Side-chain replacements in an antibody Fv designed against a Microbispora acyl carrier protein

The target is an acyl carrier protein from Microbispora, or possibly one domain of it.

Target sequence: MDVDALVERINDFIGRHAGHAPESIDTDIFEQGYVSSIFSVNILTWVEKTFGLEVLSEDLRIDNFRTVRSIADFIERKQAASATQ

Starting Fv, numbered sequentially along each chain: VH: EVQLVESGAEVKKPGASVKVSCKASGYTFTIRFIHWVRQAPGQRLEWMGWIDPLNEITKYSQKFQDRVTITRDTSASTAYMELSSLRSEDTAIYYCARDLAAEDLDDPTVYPNELDYWGQGTLVTVSS VL: QSALTQPASVSGSPGQSITISCTGTSSDIGGYNYVSWFQQHPGKAPKLMLYDVSKRPSGVSSRFSGSKSGNTASLTISGLQAEDEADYYCSSGTSSNTLVFGGGTKLTVL

Backbone model:
Amino acid sequence: MDVDALVERINDFIGRHAGHAPESIDTDIFEQGYVSSIFSVNILTWVEKTFGLEVLSEDLRIDNFRTVRSIADFIERKQAASATQ
Amino acid sequence: EVQLVESGAEVKKPGASVKVSCKASGYTFTIRFIHWVRQAPGQRLEWMGWIDPLNEITKYSQKFQDRVTITRDTSASTAYMELSSLRSEDTAIYYCARDLAAEDLDDPTVYPNELDYWGQGTLVTVSS
Amino acid sequence: QSALTQPASVSGSPGQSITISCTGTSSDIGGYNYVSWFQQHPGKAPKLMLYDVSKRPSGVSSRFSGSKSGNTASLTISGLQAEDEADYYCSSGTSSNTLVFGGGTKLTVL
Repeated sequence: MDVDALVERINDFIGRHAGHAPESIDTDIFEQGYVSSIFSVNILTWVEKTFGLEVLSEDLRIDNFRTVRSIADFIERKQAASATQ
Repeated sequence: EVQLVESGAEVKKPGASVKVSCKASGYTFTIRFIHWVRQAPGQRLEWMGWIDPLNEITKYSQKFQDRVTITRDTSASTAYMELSSLRSEDTAIYYCARDLAAEDLDDPTVYPNELDYWGQGTLVTVSS
Repeated sequence: QSALTQPASVSGSPGQSITISCTGTSSDIGGYNYVSWFQQHPGKAPKLMLYDVSKRPSGVSSRFSGSKSGNTASLTISGLQAEDEADYYCSSGTSSNTLVFGGGTKLTVL
């Protein structure tokens, strides 16, 4: 999967919800008000459905979802783990 | 501005296959689904399926699932629809169309399936 | 599954208002607010007129409006003009993540 394409898709997802795109992929989307903590459940559901991933309770760390970059990195790590068993 | 440009008209014999291309421009190809919809002469629109260009996940209409394959090439920003085992009833205009949104943000288990931009259509004629 | 039900034809005079219905089930129109309407002139690709039941894309006249009640969505065109003469299709997402179209309605402006 092309990392730049993944970042653009996540940035579009967040921007559609917030009404405008984050200023950068390193913008803290919770602190800057792009998403609420309640919306984090929808981000998680979206990640599981779109990428066929199983998100475990130990994965539920705010740092995994704080920025567009961290969400992309999380998805890549989970995809790599699934491939190796 | 968003454009979807399809390949040219095709004439095929029964039993053959056809592959129609749809080149997207004016947006990032991987952020929206591409749908294929056909319309026989004087008939209604029929949905055939969609592809998520990011991950290649597809969904097909039950009517076409045994004969249709939807693919894409991200480096060419192009989606493809291949229909096999052609019959005369497959004579139609084949449209590609872009999904307005990939998924519902408030309920990601639901796909809106709302089409905002359409290609110009590709006539496929199946005759002996 | 089954196509959404639309009347085969509707007619009106210039300046009048008309309404086109689109009836489905709880698995599509009744369960979701992702109803779209398309206008198709002869020989042309369909054009999106409304989405999310009632939202207009940029550039679509406010003469086009939409609503939904139960399993039935409606397109209303006010102030009919000759160029409104076309085929109109509704569509809806489904509980199976598929897309279904109505059978189409031919609008004649007399």

All structures and effects on binding described here are predicted by computation, and none is measured by experiment.

The first trial makes the replacement L54H in VH CDR-H2, and predicted affinity falls sharply relative to the parent sequence, meaning the best design so far. VH Leu54 lies against the target's Met1, Ala5, Arg9 and Phe51, a largely nonpolar group that suits a flexible aliphatic side chain. With histidine, the model cannot place the Fv reliably, so there are no new contacts to compare. A flat, polar ring is probably a poor substitute for leucine on this surface.

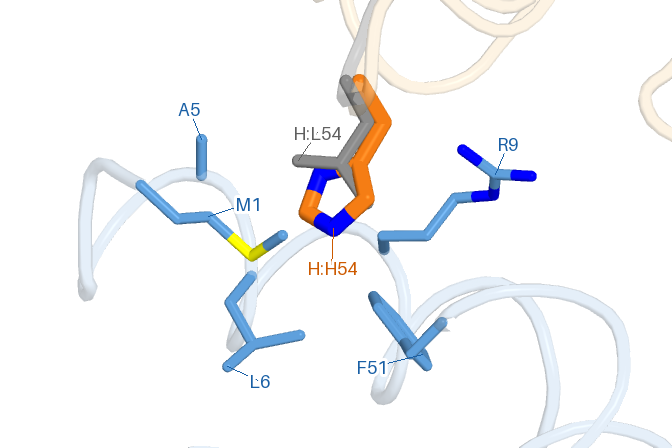
VH L54H, overlaid on the parent's pose, near the target's Met1, Ala5, Leu6, Arg9 and Phe51, with the old side chain gray, the new one orange and target residues blue. Each close-up shows one of several predicted models, with close polar atoms joined by dashes; the discussion ignores those that don't recur across predictions.

Trial 2 tests E103Y in VH CDR-H3 and gives a large predicted loss. VH Glu103 forms salt bridges with the target's Arg9 and Arg16, rests against Phe13 and Trp46, and hydrogen bonds to Trp46, while its backbone makes a hydrogen bond to Arg16. Tyrosine keeps only the contact with Phe13, and nearby VH Leu105 loses its own contact with that ring. The likely cost is twofold: the target's arginines lose an acidic partner, and the bulkier side chain disturbs the fit of the loop.

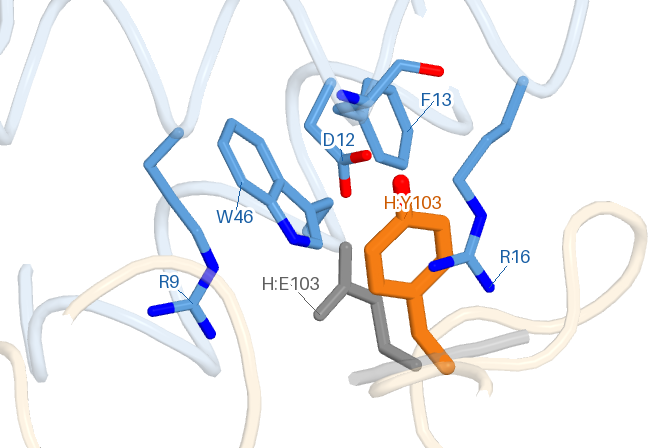
VH E103Y with the target's Arg9, Asp12, Phe13, Arg16 and Trp46.

With L105V, also in VH CDR-H3, trial 3 produces a predicted gain. Valine does what leucine does here, touching the target's Phe13, Arg16 and His17 and keeping the hydrogen bond from its backbone to Asn42. The differences appear elsewhere: VH Pro108 gains contact with the target's Phe13, and VH Thr28 loses its hydrogen bond to the target's Glu8. One reading is that the shorter side chain lets the loop settle more closely around Phe13, and that this outweighs the lost bond. L105V is carried into the parent sequence.

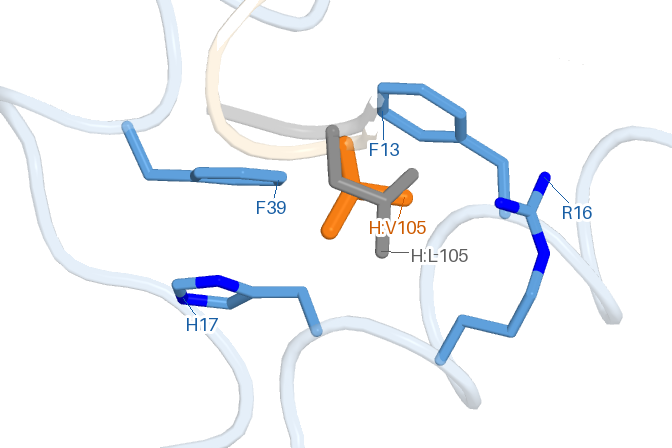
VH L105V beside the target's Phe13, Arg16, His17 and Phe39.

Trial 4 introduces R32Y in VH CDR-H1, and the variant is much less likely to bind, by the model. VH Arg32 forms a salt bridge with the target's Asp12, but it also sits near the target's Arg16, which carries the same charge. Tyrosine removes both the attraction and the possible repulsion, and makes no lasting contact of its own. Its neighbor VH Ile31 also loses contact with the target's Arg9. The salt bridge appears to be worth more than any relief from separating the positive charges.

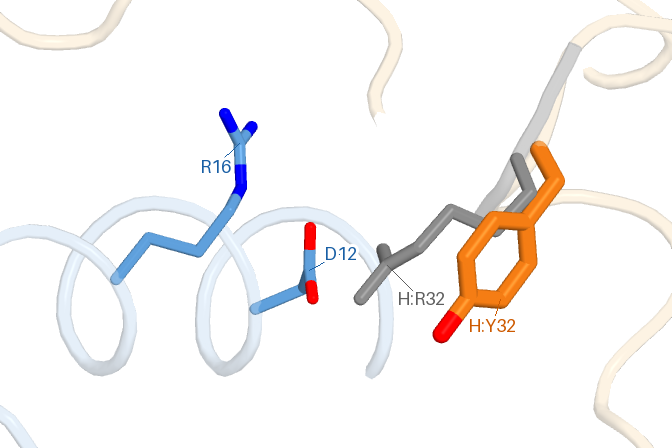
VH R32Y with the target's Asp12 and Arg16.

In trial 5, the replacement is P108N in VH CDR-H3, and computed binding goes down steeply. In the parent sequence, VH Pro108 nestles against the helical residues Phe13, Asn42, Thr45 and Trp46 of the target. The asparagine variant has no dependable modelled arrangement on the target. Proline offers a compact nonpolar ring and restricts the backbone, whereas asparagine is polar and more flexible, so poorer packing, a looser loop or both could be responsible.

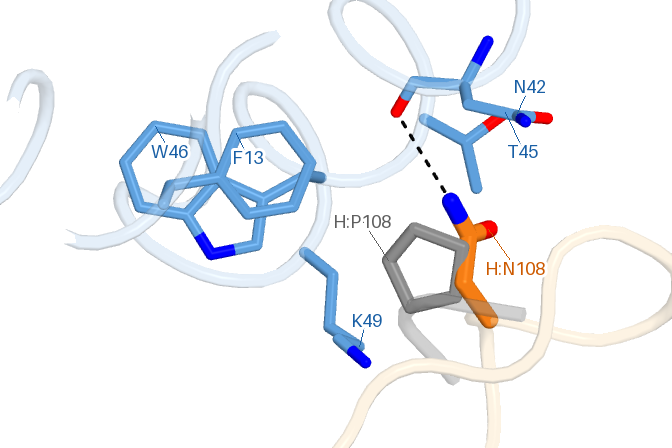
VH P108N among the target's Phe13, Asn42, Thr45, Trp46 and Lys49.

Trial 6 makes the replacement E103V in VH, and predicted affinity decreases. Valine preserves the nonpolar contacts with the target's Phe13 and Trp46, along with the backbone hydrogen bond to Arg16. It cannot reproduce glutamate's salt bridges to Arg9 and Arg16 or the hydrogen bond to Trp46. The retained contacts may explain why the penalty is milder than with tyrosine, but covering the aromatic residues seems to be only part of this position's job.

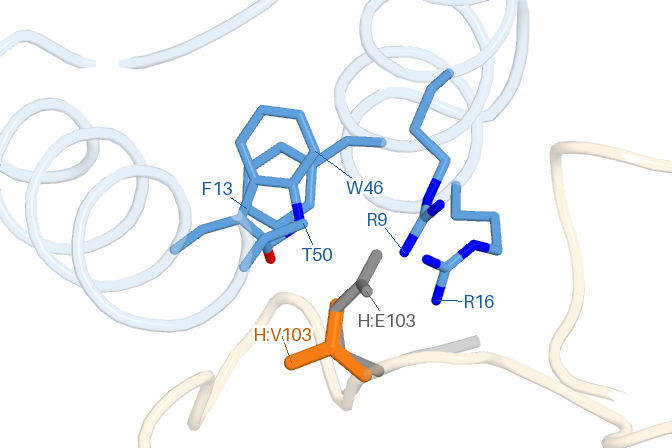
VH E103V with the target's Arg9, Phe13, Arg16, Trp46 and Thr50.

For T30L in VH CDR-H1, trial 7 returns a large predicted loss. Like threonine, leucine touches the target's Ala5 and keeps a hydrogen bond from its backbone to Arg9. The visible change is in CDR-H2, where VH Leu54 no longer reaches the target's Ala5. The longer side chain may crowd a spot that the two loops share, although this small change in contacts does not fully account for so large an effect.

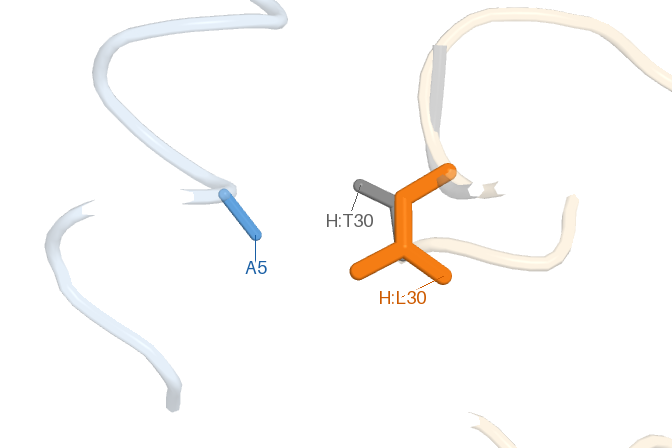
VH T30L next to the target's Ala5.

Trial 8 changes the adjacent VH position with I31F, and predicted affinity drops heavily. VH Ile31 lies along a target helix, against Glu8, Arg9 and Asp12. Although these residues are charged, the carbon portions of their side chains offer a surface for an aliphatic group. With phenylalanine, the position of the Fv on the target becomes uncertain. The larger, rigid ring may not fit there, particularly as Arg9 and Asp12 also take part in salt bridges with the Fv.

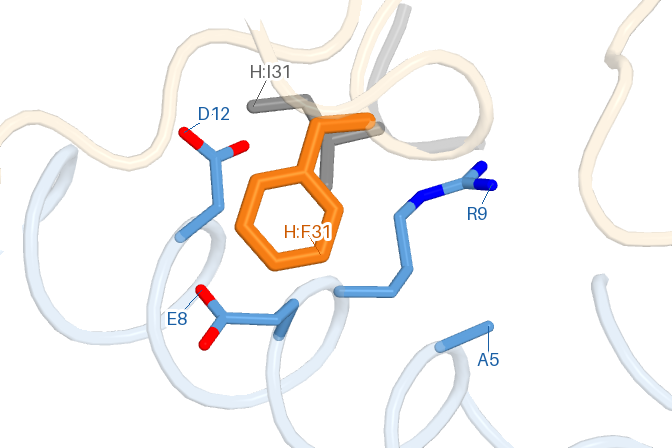
VH I31F, overlaid on the parent's pose, with the target's Ala5, Glu8, Arg9 and Asp12.

The replacement in trial 9 is VH E103Q, which leaves the design less likely to bind, by the model. Glutamine is nearly the same shape as glutamate but has no charge. It keeps the backbone hydrogen bond to the target's Arg16, still touches and hydrogen bonds to Trp46, and adds a hydrogen bond to Thr50. The salt bridges to Arg9 and Arg16 disappear, as does the contact with Phe13. This close comparison suggests that the negative charge itself matters, and that another neutral hydrogen bond does not make up for it.

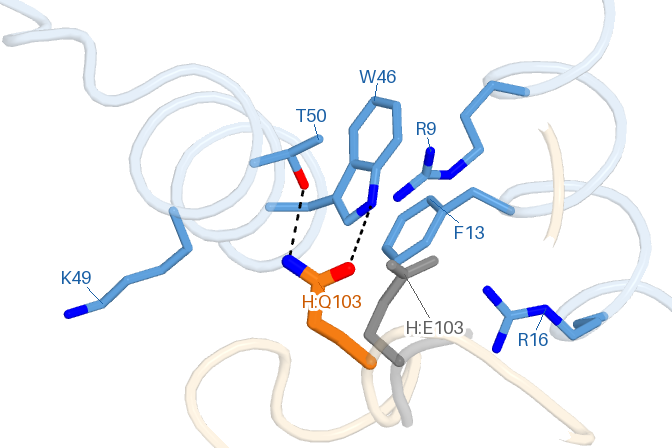
VH E103Q with the target's Arg9, Phe13, Arg16, Trp46, Lys49 and Thr50.

Trial 10 tries L54V in VH CDR-H2, and computed binding goes down by a wide margin. Valine still touches the target's Met1 and Arg9, but loses the contacts that leucine makes with Ala5 and Phe51. Since both side chains are nonpolar, the likely problem is reach. The same shortening that brings a predicted gain at VH position 105 leaves part of this patch uncovered, so even a conservative replacement has to be judged in its own surroundings.

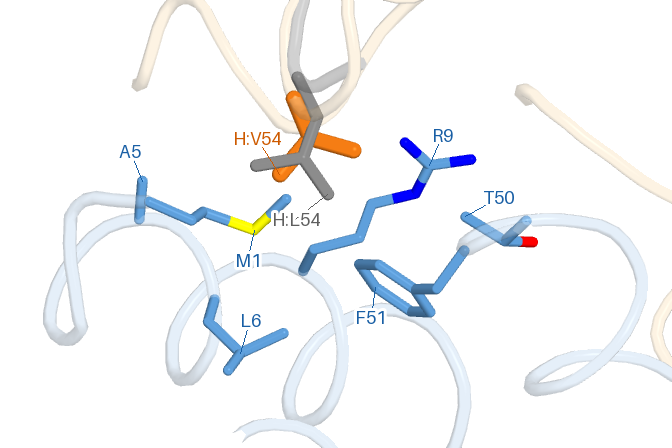
VH L54V near the target's Met1, Ala5, Leu6, Arg9, Thr50 and Phe51.

VH P108A, in trial 11, brings a large predicted loss. The model again finds no trustworthy placement for the Fv once the proline that meets the target's Phe13, Asn42, Thr45 and Trp46 is gone. Alanine is small and nonpolar, so the polarity of asparagine cannot be the whole explanation at this position. Both replacements remove the ring, which points to its shape or its restraint on the backbone, though these variants cannot separate the two.

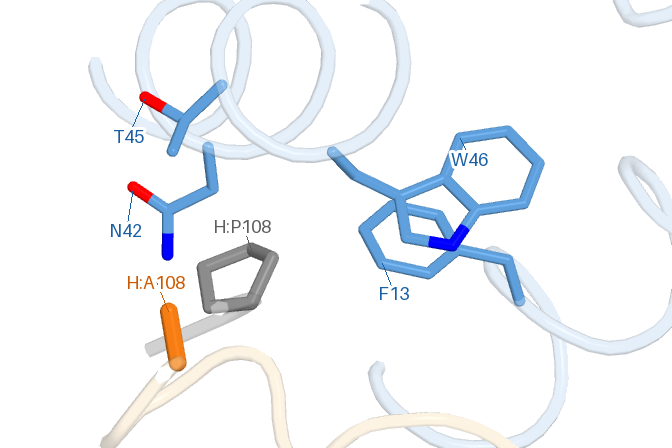
VH P108A with the target's Phe13, Asn42, Thr45 and Trp46.

In trial 12, VH takes the replacement L54R, and predicted affinity falls far below that of the parent sequence. The modelled complex is too uncertain for its contacts to be read. Arginine would bring a long, positively charged side chain to the patch leucine covers, beside the target's own Arg9 and the nonpolar Met1, Ala5 and Phe51. Taken with histidine and valine, the result suggests that this site needs both the nonpolar character and the dimensions of leucine.

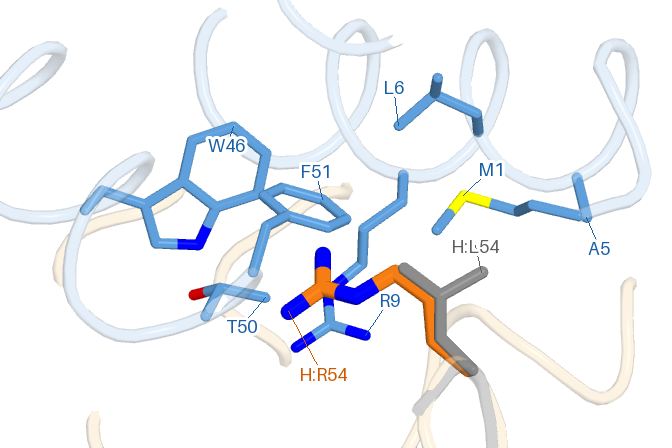
VH L54R, overlaid on the parent's pose, with the target's Met1, Ala5, Leu6, Arg9, Trp46, Thr50 and Phe51.

Trial 13 removes a VH side chain with E103G, and predicted affinity decreases greatly. Of glutamate's interactions, only the backbone hydrogen bond to the target's Arg16 survives. VH Pro108 also loses its contact with the target's Phe13. Glycine fares worse than valine or glutamine, plausibly because it gives up the packing against Trp46 as well as the charge, and it may make CDR-H3 more flexible too.

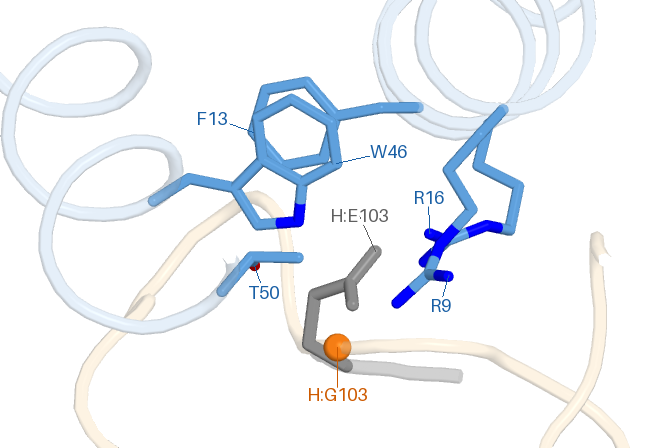
VH E103G with the target's Arg9, Phe13, Arg16, Trp46 and Thr50.

Trial 14 places I57Y in VH CDR-H2, and predicted affinity rises. VH Ile57 sits at the edge of the interface, only grazing the target's Thr50, and tyrosine makes no persistent contact with the target. The contacts therefore do not explain the gain. An indirect effect on the shape of the loop is possible, but remains a guess. I57Y joins L105V in the parent sequence.

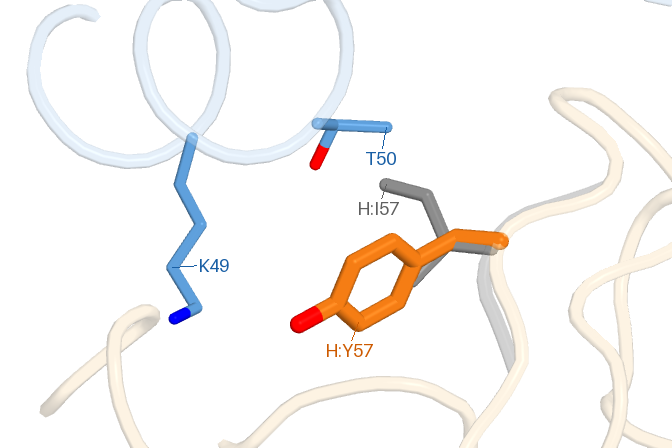
VH I57Y near the target's Lys49 and Thr50.

Trial 15 applies VH E103Y to this updated parent sequence, and the variant is far less likely to bind, by the model. This time tyrosine touches the target's Phe13 and Trp46 and hydrogen bonds to the backbone of Phe13. It still lacks the salt bridges to Arg9 and Arg16, the hydrogen bond to Trp46 and the backbone hydrogen bond to Arg16. VH Thr30 also loses the hydrogen bond from its backbone to the target's Arg9. A large predicted loss in both backgrounds suggests that aromatic contacts cannot stand in for glutamate's polar network.

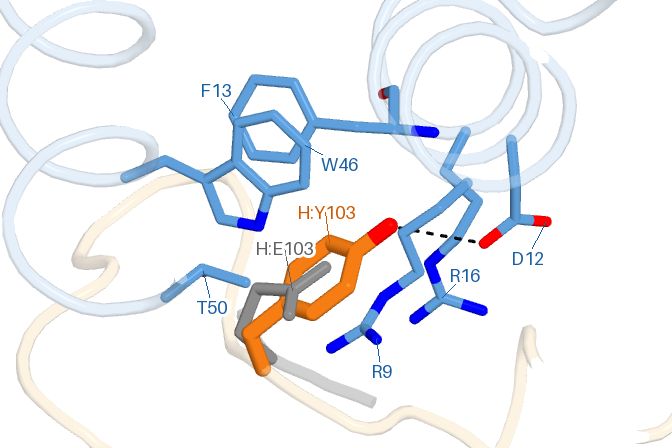
VH E103Y with the target's Arg9, Asp12, Phe13, Arg16, Trp46 and Thr50.

With A101W in VH CDR-H3, trial 16 sends computed binding down sharply. VH Ala101 rests against the target's Arg16, which also engages VH Glu103 and Val105. Tryptophan can stack favorably on arginine, but here the model does not settle on a credible complex. The most plausible inference is that a space suited to a methyl group cannot take an indole ring without disturbing the interactions around it.

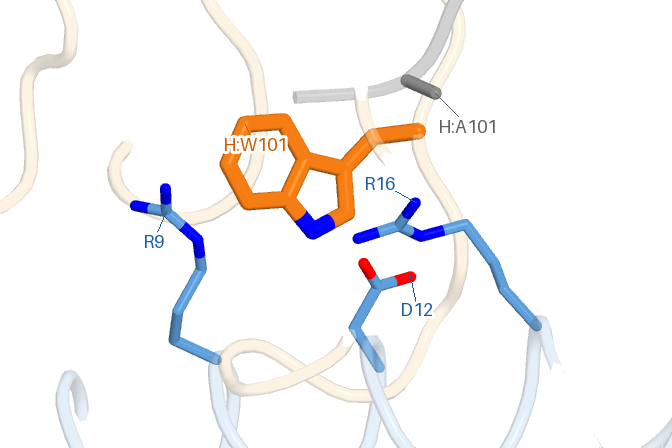
VH A101W, overlaid on the parent's pose, with the target's Arg9, Asp12 and Arg16.

The best design overall carries VH I57Y and L105V, with VL unchanged. It shows a large predicted gain over the starting Fv, and its interface is modelled with confidence.

Final sequence: VH: EVQLVESGAEVKKPGASVKVSCKASGYTFTIRFIHWVRQAPGQRLEWMGWIDPLNEYTKYSQKFQDRVTITRDTSASTAYMELSSLRSEDTAIYYCARDLAAEDVDDPTVYPNELDYWGQGTLVTVSS VL: QSALTQPASVSGSPGQSITISCTGTSSDIGGYNYVSWFQQHPGKAPKLMLYDVSKRPSGVSSRFSGSKSGNTASLTISGLQAEDEADYYCSSGTSSNTLVFGGGTKLTVL

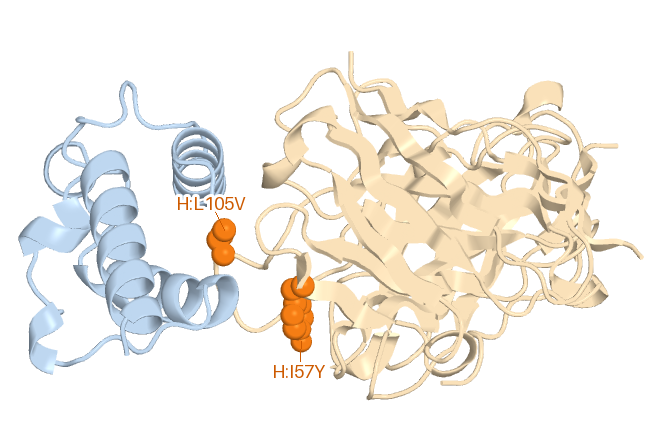
The whole final complex, with the target pale blue, the Fv pale orange and the side chains that differ from the start as orange spheres.

For this mostly helical face of the target, the predictions favor complementary charges supported by closely fitted nonpolar side chains, all supplied by VH. Glutamate is preferred at VH position 103, where it pairs with the target's Arg9 and Arg16 and meets Phe13 and Trp46. Arginine at VH position 32 pairs with the target's Asp12. The final model also has VH Asp52 paired with the target's Arg9, VH Asn55 hydrogen bonded to the backbone of Thr50, and VH Thr109 and Tyr111 against Lys49, though no trial tests these residues.

Around the charges, the predictions favor specific sizes: VH Leu54 to span the target's Met1, Ala5, Arg9 and Phe51, VH Pro108 against Phe13, Asn42, Thr45 and Trp46, and the compact VH Val105 beside Phe13, Arg16 and His17. Tyrosine is favored over isoleucine at the peripheral VH position 57, for reasons that remain unclear. The changes to avoid, by the model, are removing the charge at VH position 32 or 103, replacing the proline at 108, putting a shorter or polar side chain at 54, and adding bulk at 30, 31 or 101.